Mutations at the interface of a nanobody designed against ribonuclease VapC

The starting design was a nanobody (VHH) that lay against a largely helical face of ribonuclease VapC from Actinomycetota, using all three CDR loops and part of its framework. All structures here were computed, and each change in binding is a model's judgement of the variant's interface rather than a measurement. Residues are numbered sequentially along each chain, not by an antibody scheme.

Target sequence: MTTAAQTRPVLVDTNVASYMLVRSGEQRALWSEHLLGRVLVIAVQTRVELLALPLTNNWGERKANRLVETLEGLPVVPVDVEVQQRYVALSAWGRRTGHAIGQPAQVADRWIAATALAHDLELATQDGHFDGIPDLKRLPAV

Starting nanobody: QVQLVETGGGLVQPGGSLRLSCTASGFIFRTQNTTWYRQAPGKQRELVAVISAVDDDTNYTDSVRGRFTISRDNTKNMVYLQMNSLKPEDTAVYYCNVYFHDSWGQGTQVTVSS

Predicted complex (target, then binder):
């Protein structure tokens, strides 16, 4: 038996968090098994996107309240100076190199990548926009 | 500090049933997804079942689908795993856990043999 207390947290992106917390289907089981034994955290960007779902999709009060309560207990990595500095660097690097992370449409992913870089966290994602970013640690593929 | 306690394991013949229970100190299952995992000797721990805190939806690994049922009683702060039609390959230590916490209990042994 592996003790769970010894591993660094994993940052899950918005899609992975949505699969685990909100969406029905086989992806929840796949991600639960893939992340076995890991402490999970989210970026502020992900928290905001998840909190918006009940409002933009007109959920019933019971489901909406349950999501809010779940998210209140979820560890969130704040947008501190280090995250901000990494965001700026990613924006400049992406524009200079032509990488997707520098494009105006990728603001959400840029905040998520910046959060992972600032705190040296592995990122759990299925999104190819994170491929090739220097120093970004990806959790092995599902 | 959150502690998880699994109970209800035992020795049972093939085709039998067991009901496992999961309790936690300082934790409310209503707000966190709960999972059951199992680990057979010499094997990696594997997922068995998940129940969602948000909508009570459930998911199972293929080898147990139709035989095992995960459920939650929020008033008792309990999560259960009902295991029916048990097979020798279900022999393992069973653990419950919750998303976003890295605490594990000692597990409960399930042994299925004739």
């Amino acid at each position: 038996m592996t003790t769970a207390a010894q591993t660094r947290p994993v940052l899950v992106d918005t899609n992975v968090a949505s699969y685990m917390l909100v969406r029905s289907g086989e992806q929840r089981a796949l991600w639960s098994e893939h992340l076995l034994g890991r402490v999970l955290v989210i970026a502020v960007q992900t928290r905001v996107e998840l909190l918006a779902l009940p409002l933009t999709n007109n959920w019933g009060e019971r489901k909406a309240n349950r999501l809010v309560e779940t998210l209140e207990g979820l560890p969130v990595v704040p947008v501190d100076v280090e995250v901000q500095q990494r965001y700026v660097a990613l924006s400049a690097w992406g524009r200079r190199t032509g990488h997707a992370i520098g494009q105006p449409a990728q603001v959400a992913d840029r905040w998520i990548a910046a959060t992972a870089l600032a705190h040296d966290l592995e990122l759990a994602t299925q999104d190819g926009h994170f491929d090739g970013i220097p120093d970004l640690k990806r959790l092995p593929a599902v | 500090q959150v502690q998880l306690v699994e109970t209800g394991g035992g020795l049972v013949q093939p085709g039998g049933s067991l009901r496992l229970s999961c309790t936690a100190s300082g934790f409310i299952f209503r707000t966190q997804n709960t999972t059951w995992y199992r680990q057979a000797p010499g094997k990696q721990r594997e997922l068995v079942a998940v129940i969602s805190a948000v909508d009570d939806d459930t998911n199972y690994t293929d080898s147990v689908r139709g035989r095992f049922t995960i459920s939650r009683d929020n008033t008792k702060n309990m999560v259960y795993l009902q295991m029916n039609s048990l097979k020798p390959e279900d022999t393992a230590v069973y653990y419950c856990n919750v998303y976003f916490h890295d605490s594990w209990g000692q597990g409960t042994q399930v042994t299925v043999s004739s």

CDR1 ran beside target E69 and T70 and reached the backbone of target M20. In CDR2, binder D56 and D57 formed salt bridges with target R66 and R28, respectively. CDR3 rested on a hydrophobic patch that included target M20, L21, L40 and L74, while framework residues Y37, R45 and W104 gathered around target L36.

Trial 1 combined Q32P in CDR1 with N59H in CDR2. Binder Q32 had only grazed target T70 and G73, whereas N59 had lain against target R28 and hydrogen-bonded to it and to the backbone of G25. Predicted affinity fell sharply. The model could not place the variant reliably; proline may have distorted the loop, or histidine may have fitted the hydrogen bonds poorly.

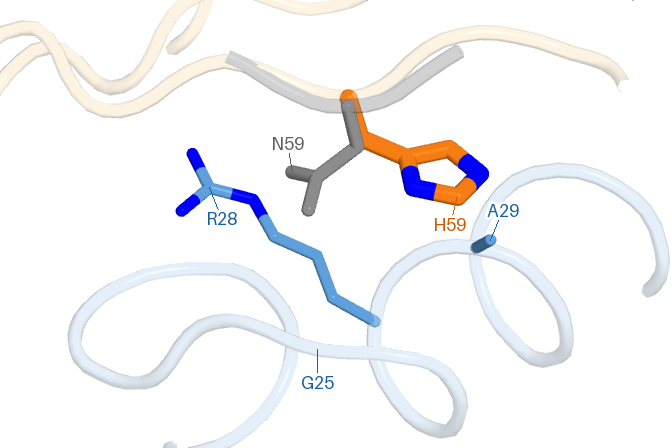
N59H beside target G25, R28 and A29, with the old side chain in gray, the new one in orange and target residues in blue. These views use one predicted model apiece and draw its polar contacts as dashes; the text counts only contacts that most of the models share.

Trial 2 tested Y99N in CDR3, where the tyrosine had contacted target M20, L21 and S32 and hydrogen-bonded to the serine. The mutation was predicted to weaken binding greatly. No dependable binding geometry emerged, probably because a short, polar amide could not cover this mostly nonpolar surface.

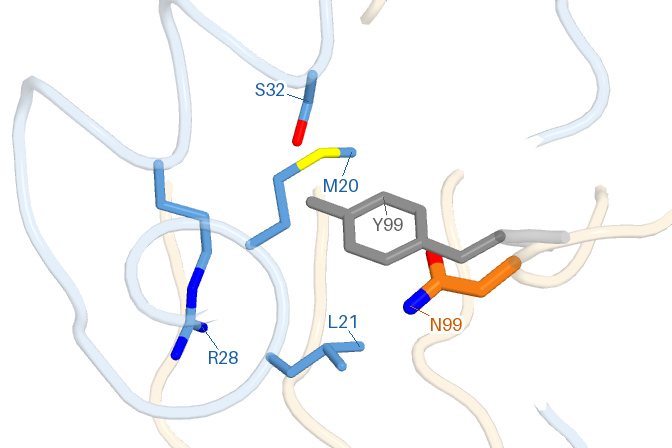
Y99N with target M20, L21, R28 and S32.

Trial 3 paired V54H in CDR2 with D102S in CDR3. The valine had rested against target K63 and L67, and the aspartate against target V39. The modelled interaction became much weaker. The nanobody's placement was uncertain, and although a bulkier, polar histidine may have suited the helix surface poorly, neither mutation was tested alone.

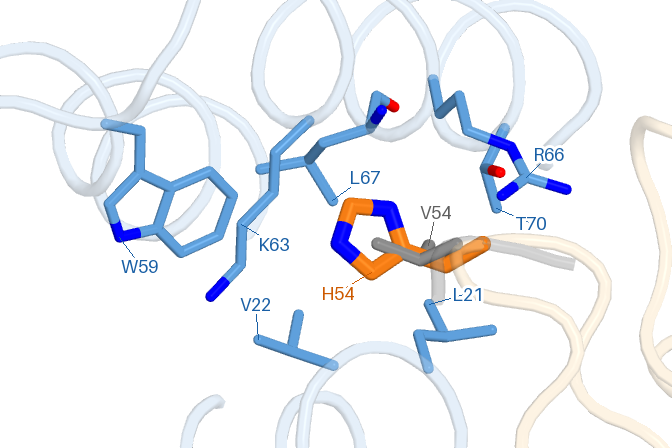
V54H among target L21, V22, K63, R66, L67 and T70.

Trial 4 made Y99M, again replacing the tyrosine that touched target M20, L21 and S32. The variant was predicted to bind more tightly and became the best design so far. Methionine kept target M20 and L21 and reached L40, although the bond to S32 was lost, as was the contact of binder F100 with target L21. A flexible, nonpolar chain plausibly followed the hydrophobic patch well enough to outweigh those losses.

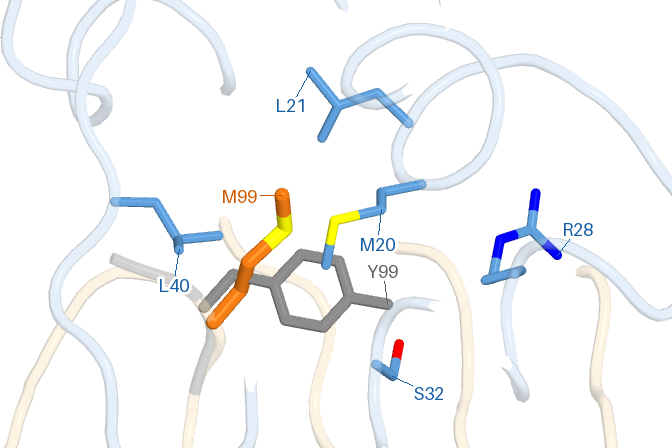
Y99M with target M20, L21, R28, S32 and L40.

Trial 5 added R30Y in CDR1 and S52E in CDR2 to the M99 design. The arginine had formed a salt bridge with target E69, while the serine had scarcely reached target L21 and R28. The predicted effect was strongly negative. With no credible complex to inspect, the cause was unresolved, though glutamate may have been costly to bury beside the hydrophobic patch, even with target R28 nearby.

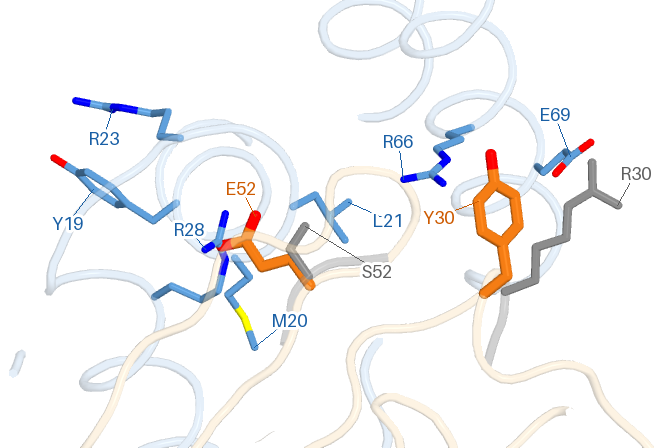
R30Y and S52E, laid onto the earlier design's pose, near target M20, L21, R28, R66 and E69.

Trial 6 introduced S52Y alone, at the same serine on the fringe of target L21 and R28. Predicted affinity rose, and Y52 was carried forward with M99. The ring lay against target R28 and the side chain hydrogen-bonded to target S32, apparently using space that serine had left empty. Binder V54 gained contacts with target V22, R66 and T70, while binder L47, V50 and N59 each lost an interaction.

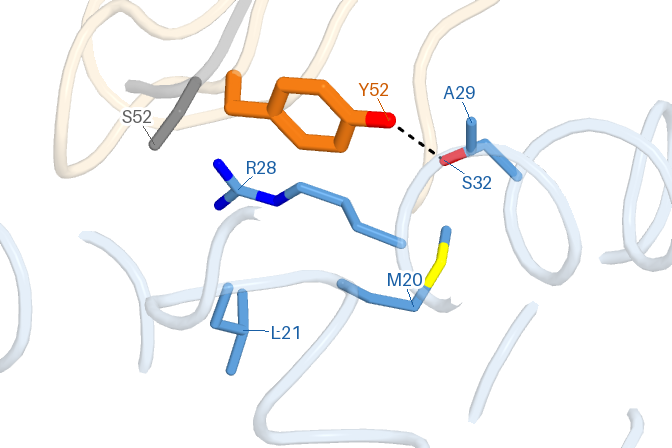
S52Y with target M20, L21, R28, A29 and S32.

Trial 7 combined the reversion Y52S with M99L. Binder Y52 had engaged target R28 and S32, and M99 now touched target M20 and L40. Together the mutations were predicted to weaken binding substantially. Leucine retained both of methionine's partners, but serine made only glancing contact, and binder V54 lost target V22 and R66. Binder V50 and N59 regained earlier interactions. Removing the tyrosine probably contributed, although a cost from leucine's branched shape could not be excluded.

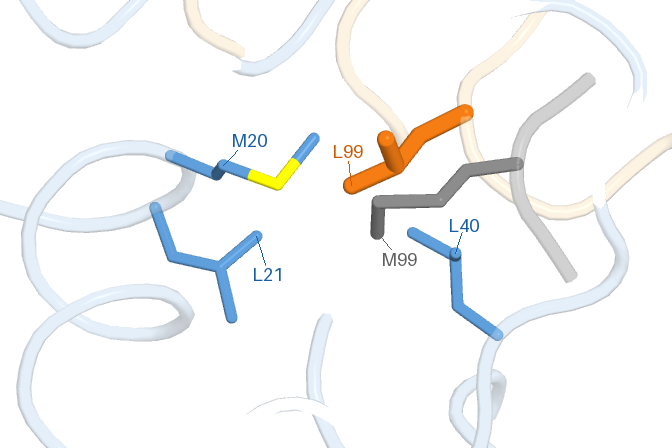
M99L with target M20, L21 and L40.

Trial 8 brought together D57Y in CDR2 and F100R in CDR3. The aspartate had been paired with target R28, and the phenylalanine had rested on target T70 and L74. The variant was predicted to bind far more weakly. It had no well-defined position on the target. Losing a salt bridge or putting a charge against a nonpolar surface could each have been responsible.

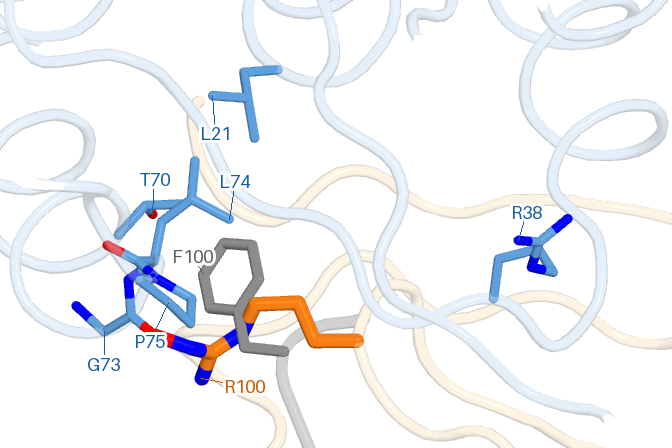
F100R among target L21, R38, T70, G73, L74 and P75.

Trial 9 tested T31L in CDR1, where threonine had touched target E69 and made a backbone hydrogen bond to target T70. The modelled interaction weakened. Leucine preserved both interactions; elsewhere, binder F100 gained target L40 and binder R45 lost target L36. These contacts offered no clear explanation.

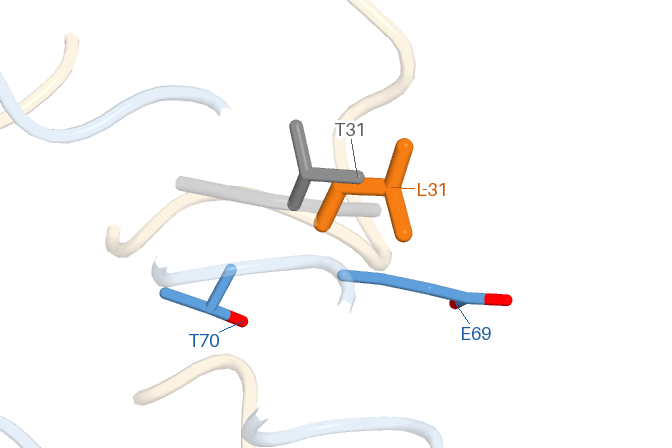
T31L beside target E69 and T70.

Trial 10 made Y52W, exchanging the tyrosine that lay on target R28 and bonded to S32. Predicted affinity dropped steeply. The model found no convincing arrangement of the two proteins, suggesting that the larger indole did not fit or could not reproduce the hydroxyl's bond.

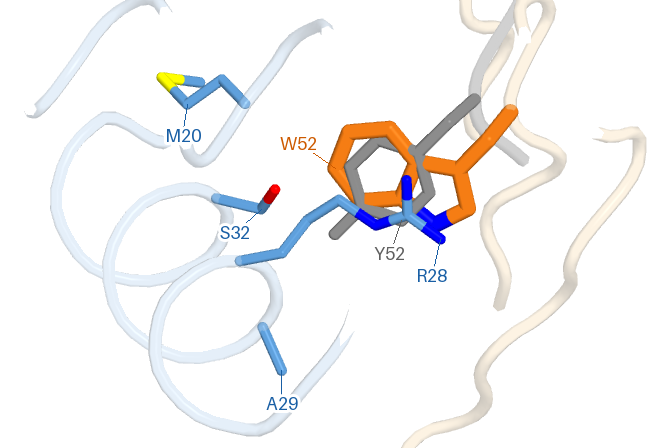
Y52W with target M20, R28, A29 and S32.

Trial 11 introduced R30S at the arginine that formed a salt bridge with target E69. Predicted binding was essentially unchanged, and the best design so far kept R30. Serine made no lasting contact with the target, so the bridge seemed to contribute little, as is common for ion pairs exposed to water.

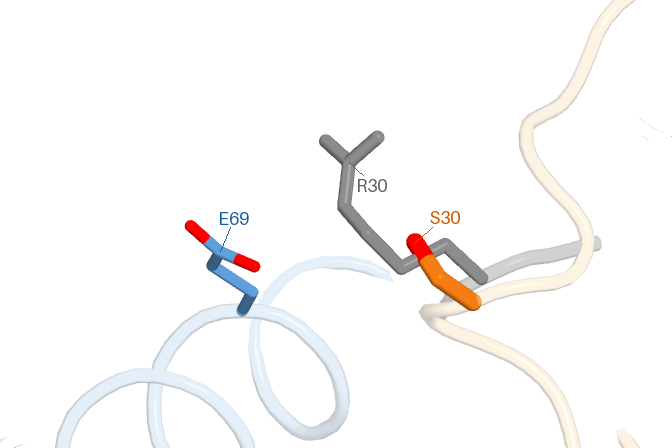
R30S near target E69.

Trial 12 paired R30I with D57A, replacing the binder's salt-bridge partners for target E69 and R28, respectively. The modelled interaction was much weaker. No trustworthy pose was obtained. The tolerance of R30S pointed toward the loss of D57 as the likelier cause, but isoleucine might have carried its own penalty.

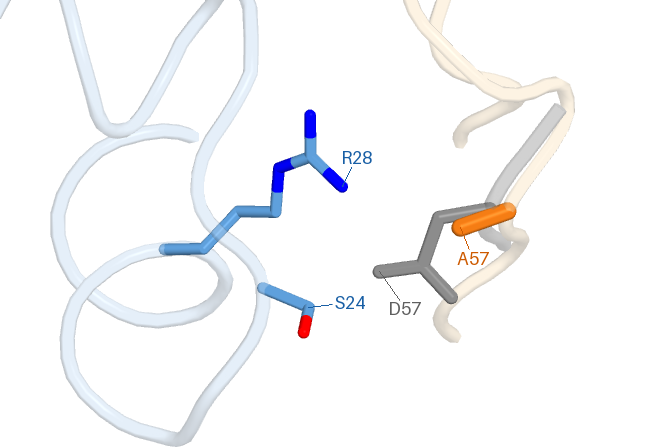
D57A, laid onto the earlier design's pose, near target S24 and R28.

Trial 13 tested Y52F, removing only the hydroxyl from the residue that contacted target R28 and S32. The predicted effect was large and negative. Phenylalanine still lay against target R28 and also touched M20, but the hydrogen bond to S32 was gone. In the framework, binder L47 moved from target E33 to L36, and binder R45 lost that leucine. The hydroxyl therefore appeared important, perhaps for holding the ring in place.

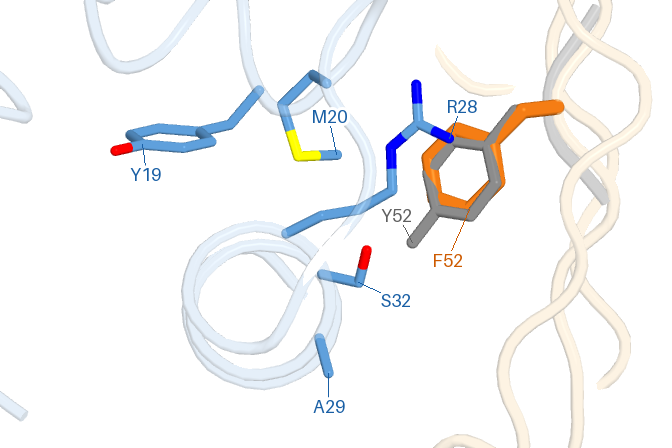
Y52F with target Y19, M20, R28, A29 and S32.

Trial 14 combined N33I in CDR1 with M99F. The asparagine had hydrogen-bonded to the backbone of target M20, and the methionine had touched target M20 and L40. The pair was predicted to strengthen binding, and both mutations joined Y52 in the best design so far. Binder I33 packed against target M20, while F99 contacted target M20, S32, L35, L36 and L40 and formed a backbone-to-backbone hydrogen bond with L40. Among smaller shifts, binder T31 traded its hydrogen bond to target T70 for packing. Fuller coverage of the hydrophobic patch was a likely reason, though the credit could not be divided between the mutations.

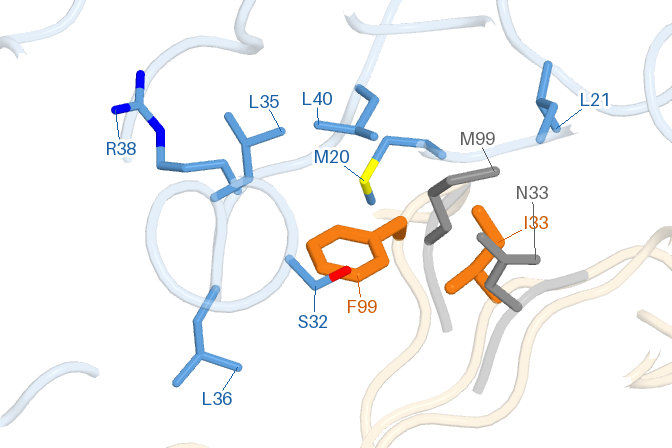
M99F and N33I with target M20, L21, S32, L35, L36, R38 and L40.

Trial 15 applied R30S to this design, in which binder R30 paired with target E69 but also lay close to the like-charged target R66. Predicted affinity stayed about the same, and R30 was retained. Serine only brushed target R66; losing an attraction and a repulsion together may have left little net change.

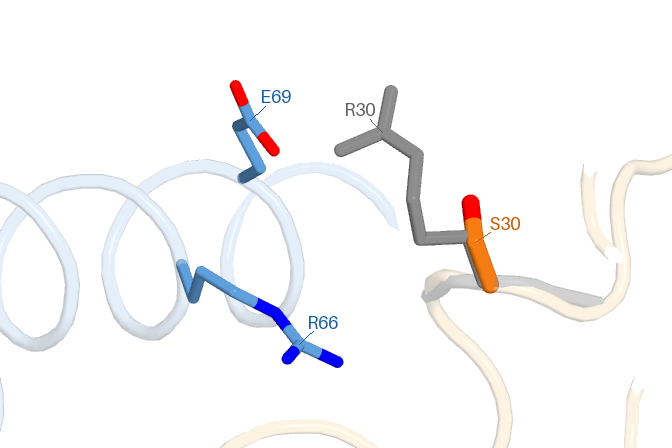
R30S near target R66 and E69.

The best design overall was that of trial 14, which differed from the start by N33I, S52Y and Y99F. It had a confidently modelled interface and was predicted to bind far more tightly than the starting nanobody.

Final nanobody: QVQLVETGGGLVQPGGSLRLSCTASGFIFRTQITTWYRQAPGKQRELVAVIYAVDDDTNYTDSVRGRFTISRDNTKNMVYLQMNSLKPEDTAVYYCNVFFHDSWGQGTQVTVSS

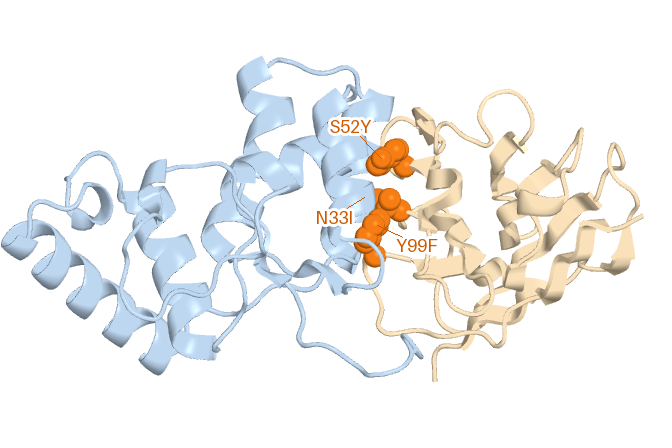
The final complex, with the target in pale blue, the binder in pale orange and the side chains that differ from the start as orange spheres.

Overall, the predictions favored nonpolar coverage of the target patch around M20, L21, L35, L36 and L40. At binder position 99 this meant methionine or, together with I33, phenylalanine, with F100 alongside on target L21, T70 and L74. At binder position 52 they favored tyrosine specifically, with its ring against target R28 and its hydroxyl reaching S32. The best design also kept binder V54 against target L21 and L67, framework contacts around target L36, and aspartates at binder positions 55 to 57 facing target R28 and R66, although none of these was tested in isolation. Binder position 30 tolerated serine in place of arginine. The predictions argued against asparagine at binder position 99, phenylalanine or tryptophan at 52 and leucine at 31, and, less certainly because those mutations came in pairs, against removing binder D57 or placing a charge at 52 or 100.